Tuning a nanobody against 4a-hydroxytetrahydrobiopterin dehydratase

The target is 4a-hydroxytetrahydrobiopterin dehydratase from Candidatus Amesbacteria.

Target sequence: MVDDWKPEKGKLVRELILEDFDAAVKLVNRIAVIAGELDHHPDIRIYDYKKLRIELYSHKEKRVTEKDWELAQRIEELLQFNGGQVKA

Starting nanobody, numbered sequentially: QVQLVESGGALVQPGGSLRLSCAASGFTIKNGLKRWYRQAPGKEREWVAGMTSSGGFTSYEDSVKGRFTISRDDARNTVYLQMNSLKPEDTAVYYCNVFSRGNYWGQGTQVTVSS

In silico complex, binder last:
């Protein structure tokens, strides 16, 4: 089973372990570009040195909406395009 | 060759039910993000439902919540949309979308709800 996004309190959540802190920051910066293009922004947390948590949710609608699914797809494209060096 | 094919669209009366199928070939849906969209004549395509790769999380557009259910059968490599309590406003061409190492769309299936 490959489950890239998991439910948590009604949100879509992606947990990643990167090579190091610099890799996590670089990925966050690429996600920020996508979020700006979509005018829809995730919650992002870098923690424990190289772990990255991404939460998708639409606060106005109080649920996961089309914009969240679109953002999830764009993030997955980014992860696949960069060689797939991502661990859950 | 990669393909998504929707089926199950029909003419039904208000209050009726339909189940749409979206069969994938040339790739597996198990690891893909799965979504249904619809487009009524003269309107933009709108999102209807989404499901994570595991099927553990689903969400729906407000107007269909409680009436429509997205599901999948990994063994048959197929995504479904169960549509209950159909209304004339649900009349549209329904499209299946799966993102799994590529972004795949079906050709659509027509659902018409009319007395």
């Amino acid at each position: 089973m490959v489950d890239d996004w998991k439910p948590e309190k009604g949100k879509l959540v992606r947990e990643l372990i990167l090579e190091d802190f610099d890799a996590a920051v670089k990925l966050v910066n690429r996600i920020a570009v996508i979020a700006g293009e979509l005018d829809h922004h995730p919650d992002i947390r870098i923690y424990d040195y190289k772990k990255l948590r991404i939460e998708l949710y639409s606060h106005k609608e109080k649920r996961v909406t089309e914009k969240d699914w679109e953002l999830a797809q764009r993030i997955e494209e980014l992860l696949q395009f960069n060689g797939g060096q991502v661990k859950a | 060759q990669v393909q998504l094919v929707e089926s199950g669209g029909a003419l039904v009366q208000p209050g009726g039910s339909l189940r749409l199928s979206c069969a994938a070939s040339g790739f597996t849906i198990k690891n893909g993000l799965k979504r249904w969209y619809r487009q009524a004549p003269g309107k933009e395509r709108e999102w209807v439902a989404g499901m994570t790769s595991s099927g553990g999380f689903t969400s729906y557009e407000d107007s269909v919540k409680g009436r429509f259910t997205i599901s999948r059968d990994d063994a048959r490599n197929t995504v479904y949309l169960q549509m209950n309590s159909l209304k004339p406003e649900d009349t549209a061409v329904y499209y299946c979308n799966v993102f799994s190492r590529g972004n795949y769309w079906g050709q659509g299936t027509q659902v018409t709800v009319s007395s």

All structures and binding effects described here are computed predictions rather than measurements.

The first round makes the binder edits G55E and T58A in CDR2 and R101G in CDR3. G55 and T58 have no steady hold on the target, and R101 only grazes target Q80. Would these edits tighten or loosen the predicted grip? Tighten it greatly, and all three join the running best. The new residues add no contacts, though binder S54 now rests against target P7. CDR2 may sit differently, but no single edit can take the credit.

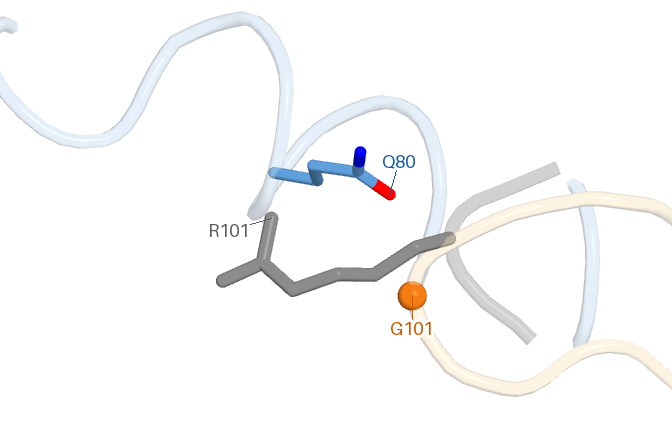
R101G beside target Q80, with the old side chain gray, the new one orange and target residues blue. Dashes in these pictures mark polar contacts in a single prediction; the discussion ignores those that don't recur across predictions.

Next come L33F in CDR1, and F99W and N103E in CDR3. L33 touches target W5, A72 and Q73, F99 lies along target Q73, E76 and E77, and N103 brushes target Q73. Does this variant retain less predicted affinity than the running best? No, about the same, and it is set aside. F33 adds target V2, W69 and E76, while W99 adds target V2 and a hydrogen bond to E77. Binder E103 still only brushes the target, and S54 leaves target P7. Larger rings seem to fit, but more contact need not bring a gain.

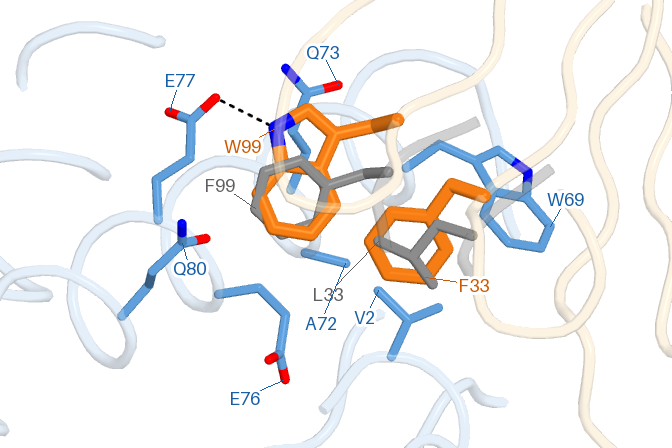
L33F and F99W near target V2, W69, Q73 and E77.

Now take T28Y and R35L in CDR1, with S54Q. T28 has no steady contact, R35 leans on target W69 and hydrogen-bonds to Q73, and S54 touches target P7 and makes a backbone hydrogen bond to D3. How does the variant compare in modelled affinity? It falls far short, with no dependable binding pose. Leucine cannot make arginine's hydrogen bond, which is one plausible cause among three changes.

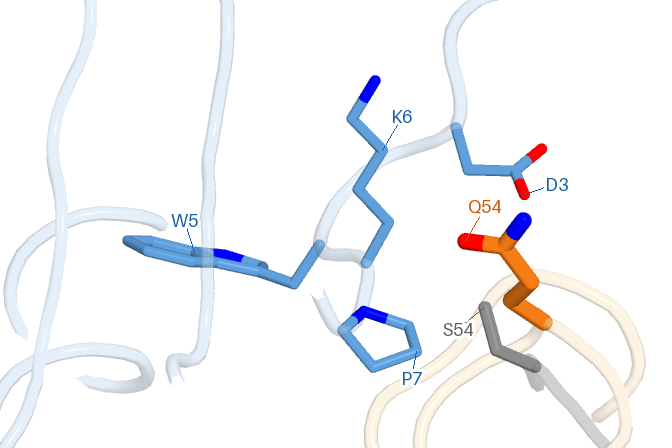
S54Q near target D3, W5, K6 and P7.

The next round makes T52V and S54K in CDR2, and G101R restores the original arginine. T52 touches target W5 and W69, S54 meets target D3 and P7, and G101 grazes target Q80. Do the edits weaken or strengthen the computed grip? They strengthen it, and all are carried forward. V52 lies against target L12 and W69, greasy neighbours that plausibly prefer a methyl group to threonine's hydroxyl. K54 has no steady partner, R101 skims target M1 and Q80, and binder S100 gains a backbone hydrogen bond to target Q80.

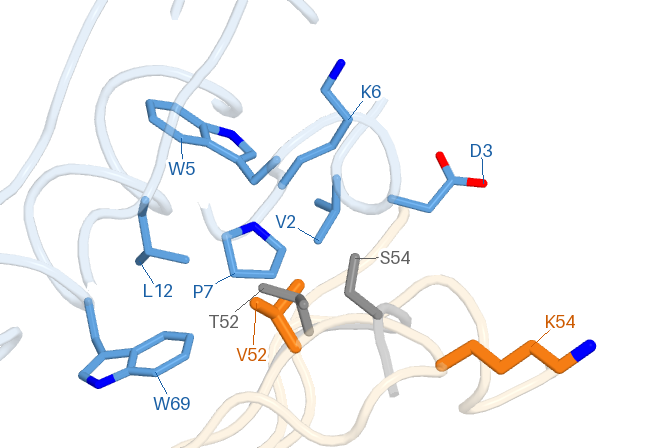
T52V and S54K near target D3, P7, L12 and W69.

Consider G50I in CDR2, with F99S and S100Q. G50 just reaches target W69, F99 covers target V2, Q73, E76 and E77, and S100 has its bond to target Q80. Is the grip expected to tighten or loosen? To loosen sharply, leaving no reliable pose. Serine gives up the ring's broad surface, and isoleucine may crowd target W69. Either could be responsible.

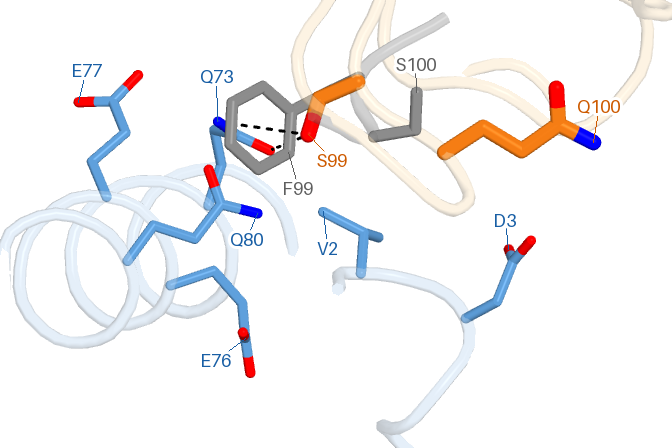
F99S and S100Q near target V2, Q73, E76, E77 and Q80.

N103D comes alone, where the asparagine only brushes target Q73. Does the variant hold less predicted affinity? No, it holds more and becomes the running best. D103 hydrogen-bonds to target Q73, as suits a carboxylate facing an amide. That bond probably outweighs two costs: a like charge near target E77, and the loss of a salt bridge between binder R35 and target E70.

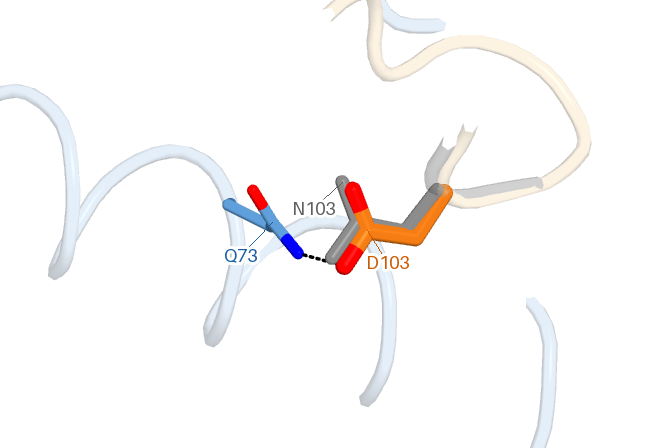
N103D beside target Q73.

Then come L33Y, G50A and R101S. L33 sits against target V2, W69, A72 and Q73, while G50 and R101 lightly touch target W69 and Q80 respectively. How does this variant compare with the running best? Its predicted affinity is far lower. Y33 adds a hydrogen bond to target W5, A50 presses on target W69, and S101 has no steady contact. Meanwhile binder R35 and framework residue W47 both lose target W69, and W47 loses target T65 too. Even a methyl at binder position 50 may push the tryptophan from its other partners, though the tyrosine could contribute.

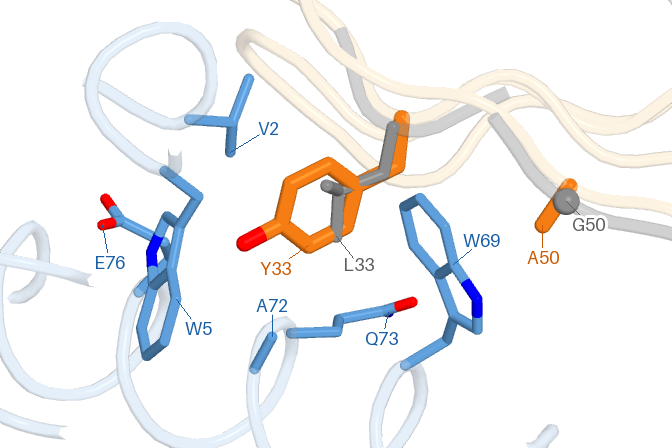
L33Y and G50A near target W5, W69, A72 and Q73.

V52I adds one carbon to a side chain touching target L12 and W69. Does that weaken or strengthen the modelled grip? It strengthens it, and the edit is kept. I52 has the same two partners and presumably fills the space between them better. Binder R35 regains its salt bridge to target E70, and binder D103 is no longer close to target E77, although binder N31 loses a backbone hydrogen bond to target D3.

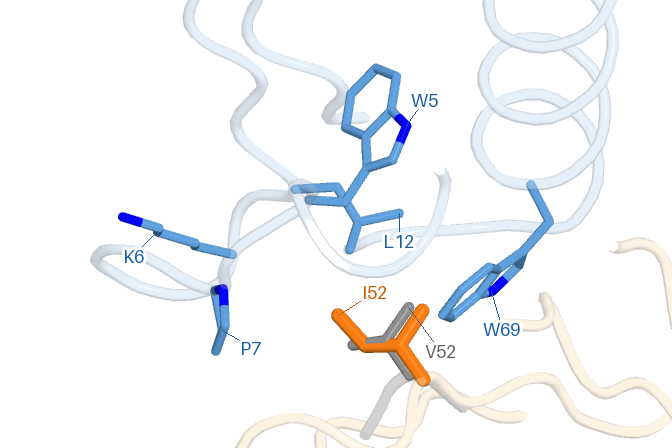
V52I near target P7, L12 and W69.

G32I changes a CDR1 glycine that scarcely meets target V2. Would it tighten or loosen the predicted grip? Loosen it greatly, and no trustworthy pose emerges. Here the edit is isolated, so a residue with almost no contact evidently matters. The loop may need a backbone shape that glycine allows, or there may be no room for isoleucine.

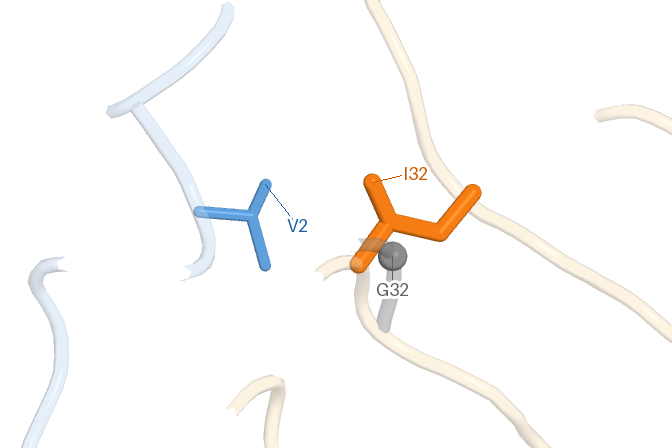
G32I beside target V2, with the variant laid onto the earlier design's pose.

The following round combines N31L, G32A and F99Y. N31 rests on target D3, G32 is close to target V2, and F99 spans target V2, Q73, E76 and E77. Is less affinity expected? Yes, much less, and the binder's placement is uncertain. The result fits a need for glycine at position 32, but leucine facing an acid or the added hydroxyl on the ring could also hurt.

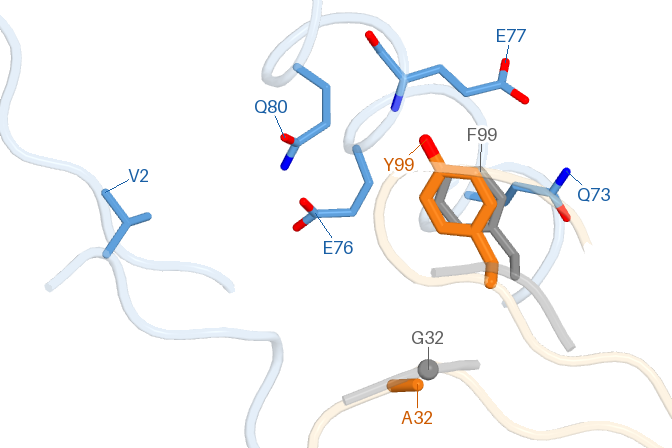
F99Y and G32A near target V2, Q73, E76 and E77.

Now try N31D, L33I and D103E. N31 touches target D3, L33 touches target V2, W69, A72 and Q73, and D103 bonds to target Q73. How does the predicted affinity compare? It closely matches the running best, which stays in place. I33 keeps the same partners, E103 keeps the hydrogen bond, and D31 stays against target D3 despite their like charges. Binder R35 slips off target W69. These edits preserve rough size or chemistry, which may be why the set is tolerated.

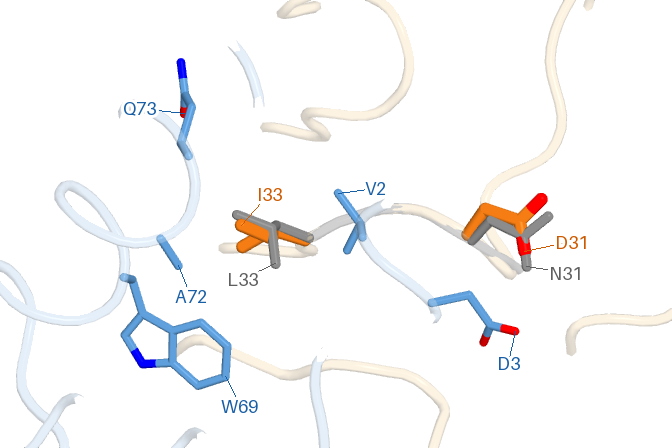
L33I and N31D near target V2, D3, W69 and Q73.

Next are G32W, R35V and F99Y. G32 grazes target V2, R35 engages target W69, E70 and Q73, and F99 covers target V2 and the helix from Q73 to E77. Do they weaken or strengthen the computed grip? They weaken it severely, with no credible pose. Valine can make neither the salt bridge nor the hydrogen bond, and the glycine is gone again. F99Y has appeared only alongside edits at position 32, so its own effect is unknown.

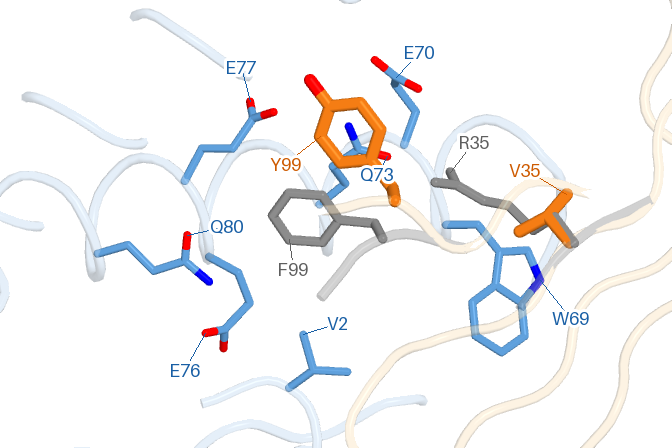
F99Y and R35V near target W69, E70, Q73 and E77, with the variant laid onto the earlier design's pose.

Turn to S59F in CDR2, with S100R and R101I. S59 nestles against target V64 and hydrogen-bonds to both its backbone and target W69. S100 bonds to target Q80, which R101 brushes. Would the modelled grip tighten or loosen? Loosen greatly, and the pose is unresolved. Phenylalanine removes a hydroxyl and adds bulk at a closely fitted spot, a likely cause, though the CDR3 edits are not cleared.

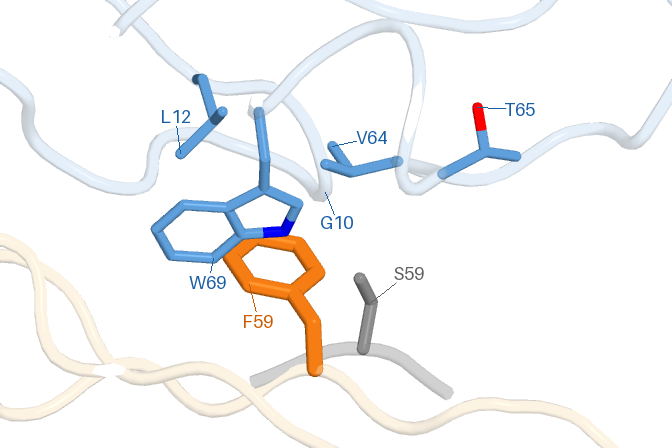
S59F near target L12, V64, T65 and W69.

Another round makes L33G, E55P and F99G. L33 and F99 share target V2 and Q73 and cover the neighbouring helix surface, while E55 now touches target P7. Does the variant retain less predicted affinity? Yes, far less, and it finds no convincing pose. The glycines remove two hydrophobic side chains from one patch, probably leaving it uncovered, and proline may also distort CDR2.

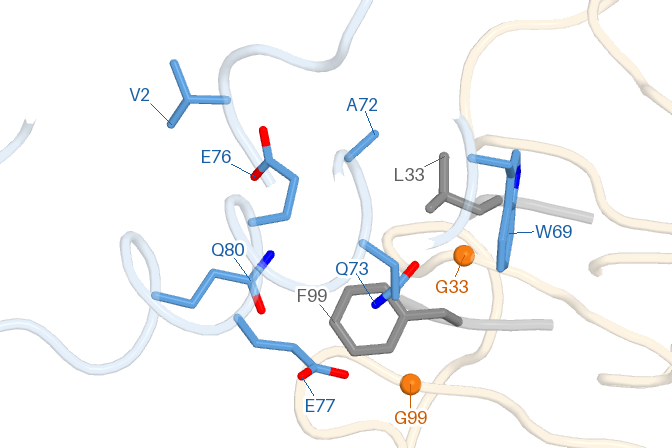
F99G and L33G near target V2, W69, Q73 and E76.

M51N, K54W and S59I all fall in CDR2. M51 skims target W69, K54 now lies against target K6 and P7, and S59 bonds to target V64 and W69. How does the expected affinity compare? It is far below the running best, with no firm placement on the target. Like phenylalanine, isoleucine lacks the serine's hydroxyl. That shared loss is suggestive, but the other two edits could also disturb the loop.

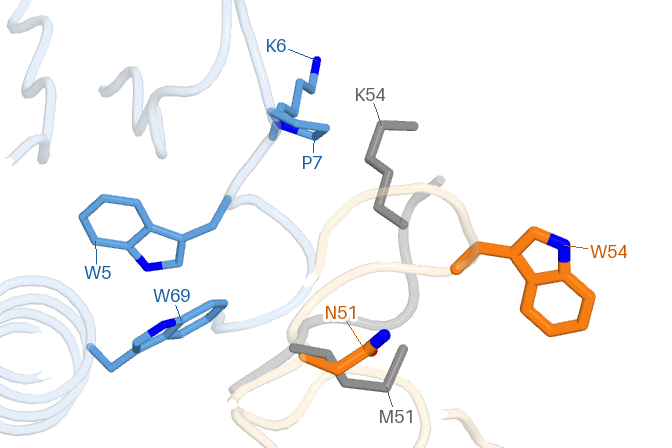
K54W and M51N near target W5, K6, P7 and W69, with the variant laid onto the earlier design's pose.

Take L33W, G50V and I52V. All three old residues meet target W69, G50 only lightly, while L33 also touches target V2, A72 and Q73, and I52 touches target L12. Do the edits weaken or strengthen the predicted grip? They weaken it greatly, and no pose can be trusted. Valine at position 52 served in earlier running bests, so crowding from V50 or W33 is the likelier explanation.

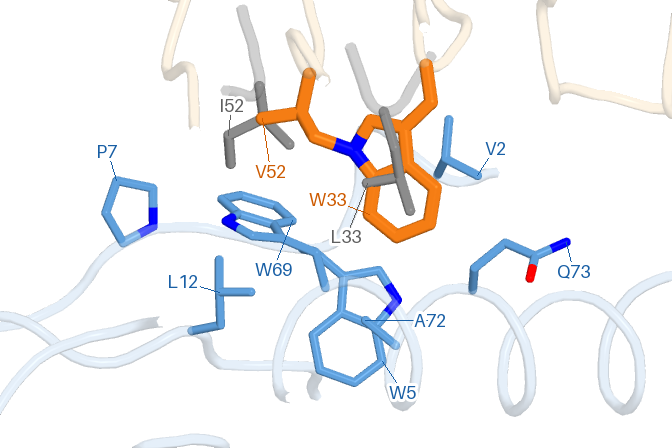
L33W and I52V near target V2, L12, W69 and Q73.

The best design overall is the one made by V52I. It differs from the start by T52I, S54K, G55E, T58A and N103D, and is predicted to bind far better, with a confidently modelled interface.

Final sequence: QVQLVESGGALVQPGGSLRLSCAASGFTIKNGLKRWYRQAPGKEREWVAGMISKEGFASYEDSVKGRFTISRDDARNTVYLQMNSLKPEDTAVYYCNVFSRGDYWGQGTQVTVSS

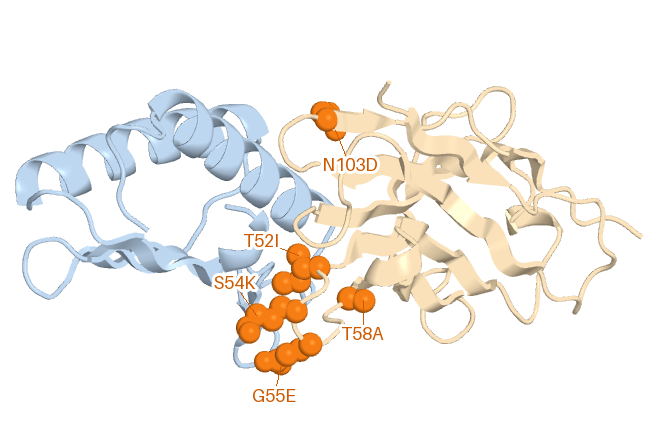
The final complex, with the target pale blue, the binder pale orange and the side chains that differ from the start as orange spheres.

So what does this target want? The predictions favor a binder that surrounds target W69, using L33, R35, W47, I52, F57 and S59. They prefer a branched hydrophobic side chain at binder position 52, against target L12, with isoleucine the best tried. Binder positions 33 and 99 suit hydrophobic side chains that cover target V2 and the helix around Q73, and leucine and phenylalanine suffice.

The favored polar partners are binder R35 for target E70 and Q73, a small hydroxyl at binder position 59 for target V64 and W69, and an acid at binder position 103 for target Q73. Binder D62 also forms a salt bridge with target R63, though it is never varied, and neither are W47 and F57.

The predictions argue against adding a side chain at binder G32 or G50, replacing R35 or S59 with hydrophobic residues, or stripping away the ring of F99. Of these warnings, only G32I is tested alone, and the rest are inferred from combined edits.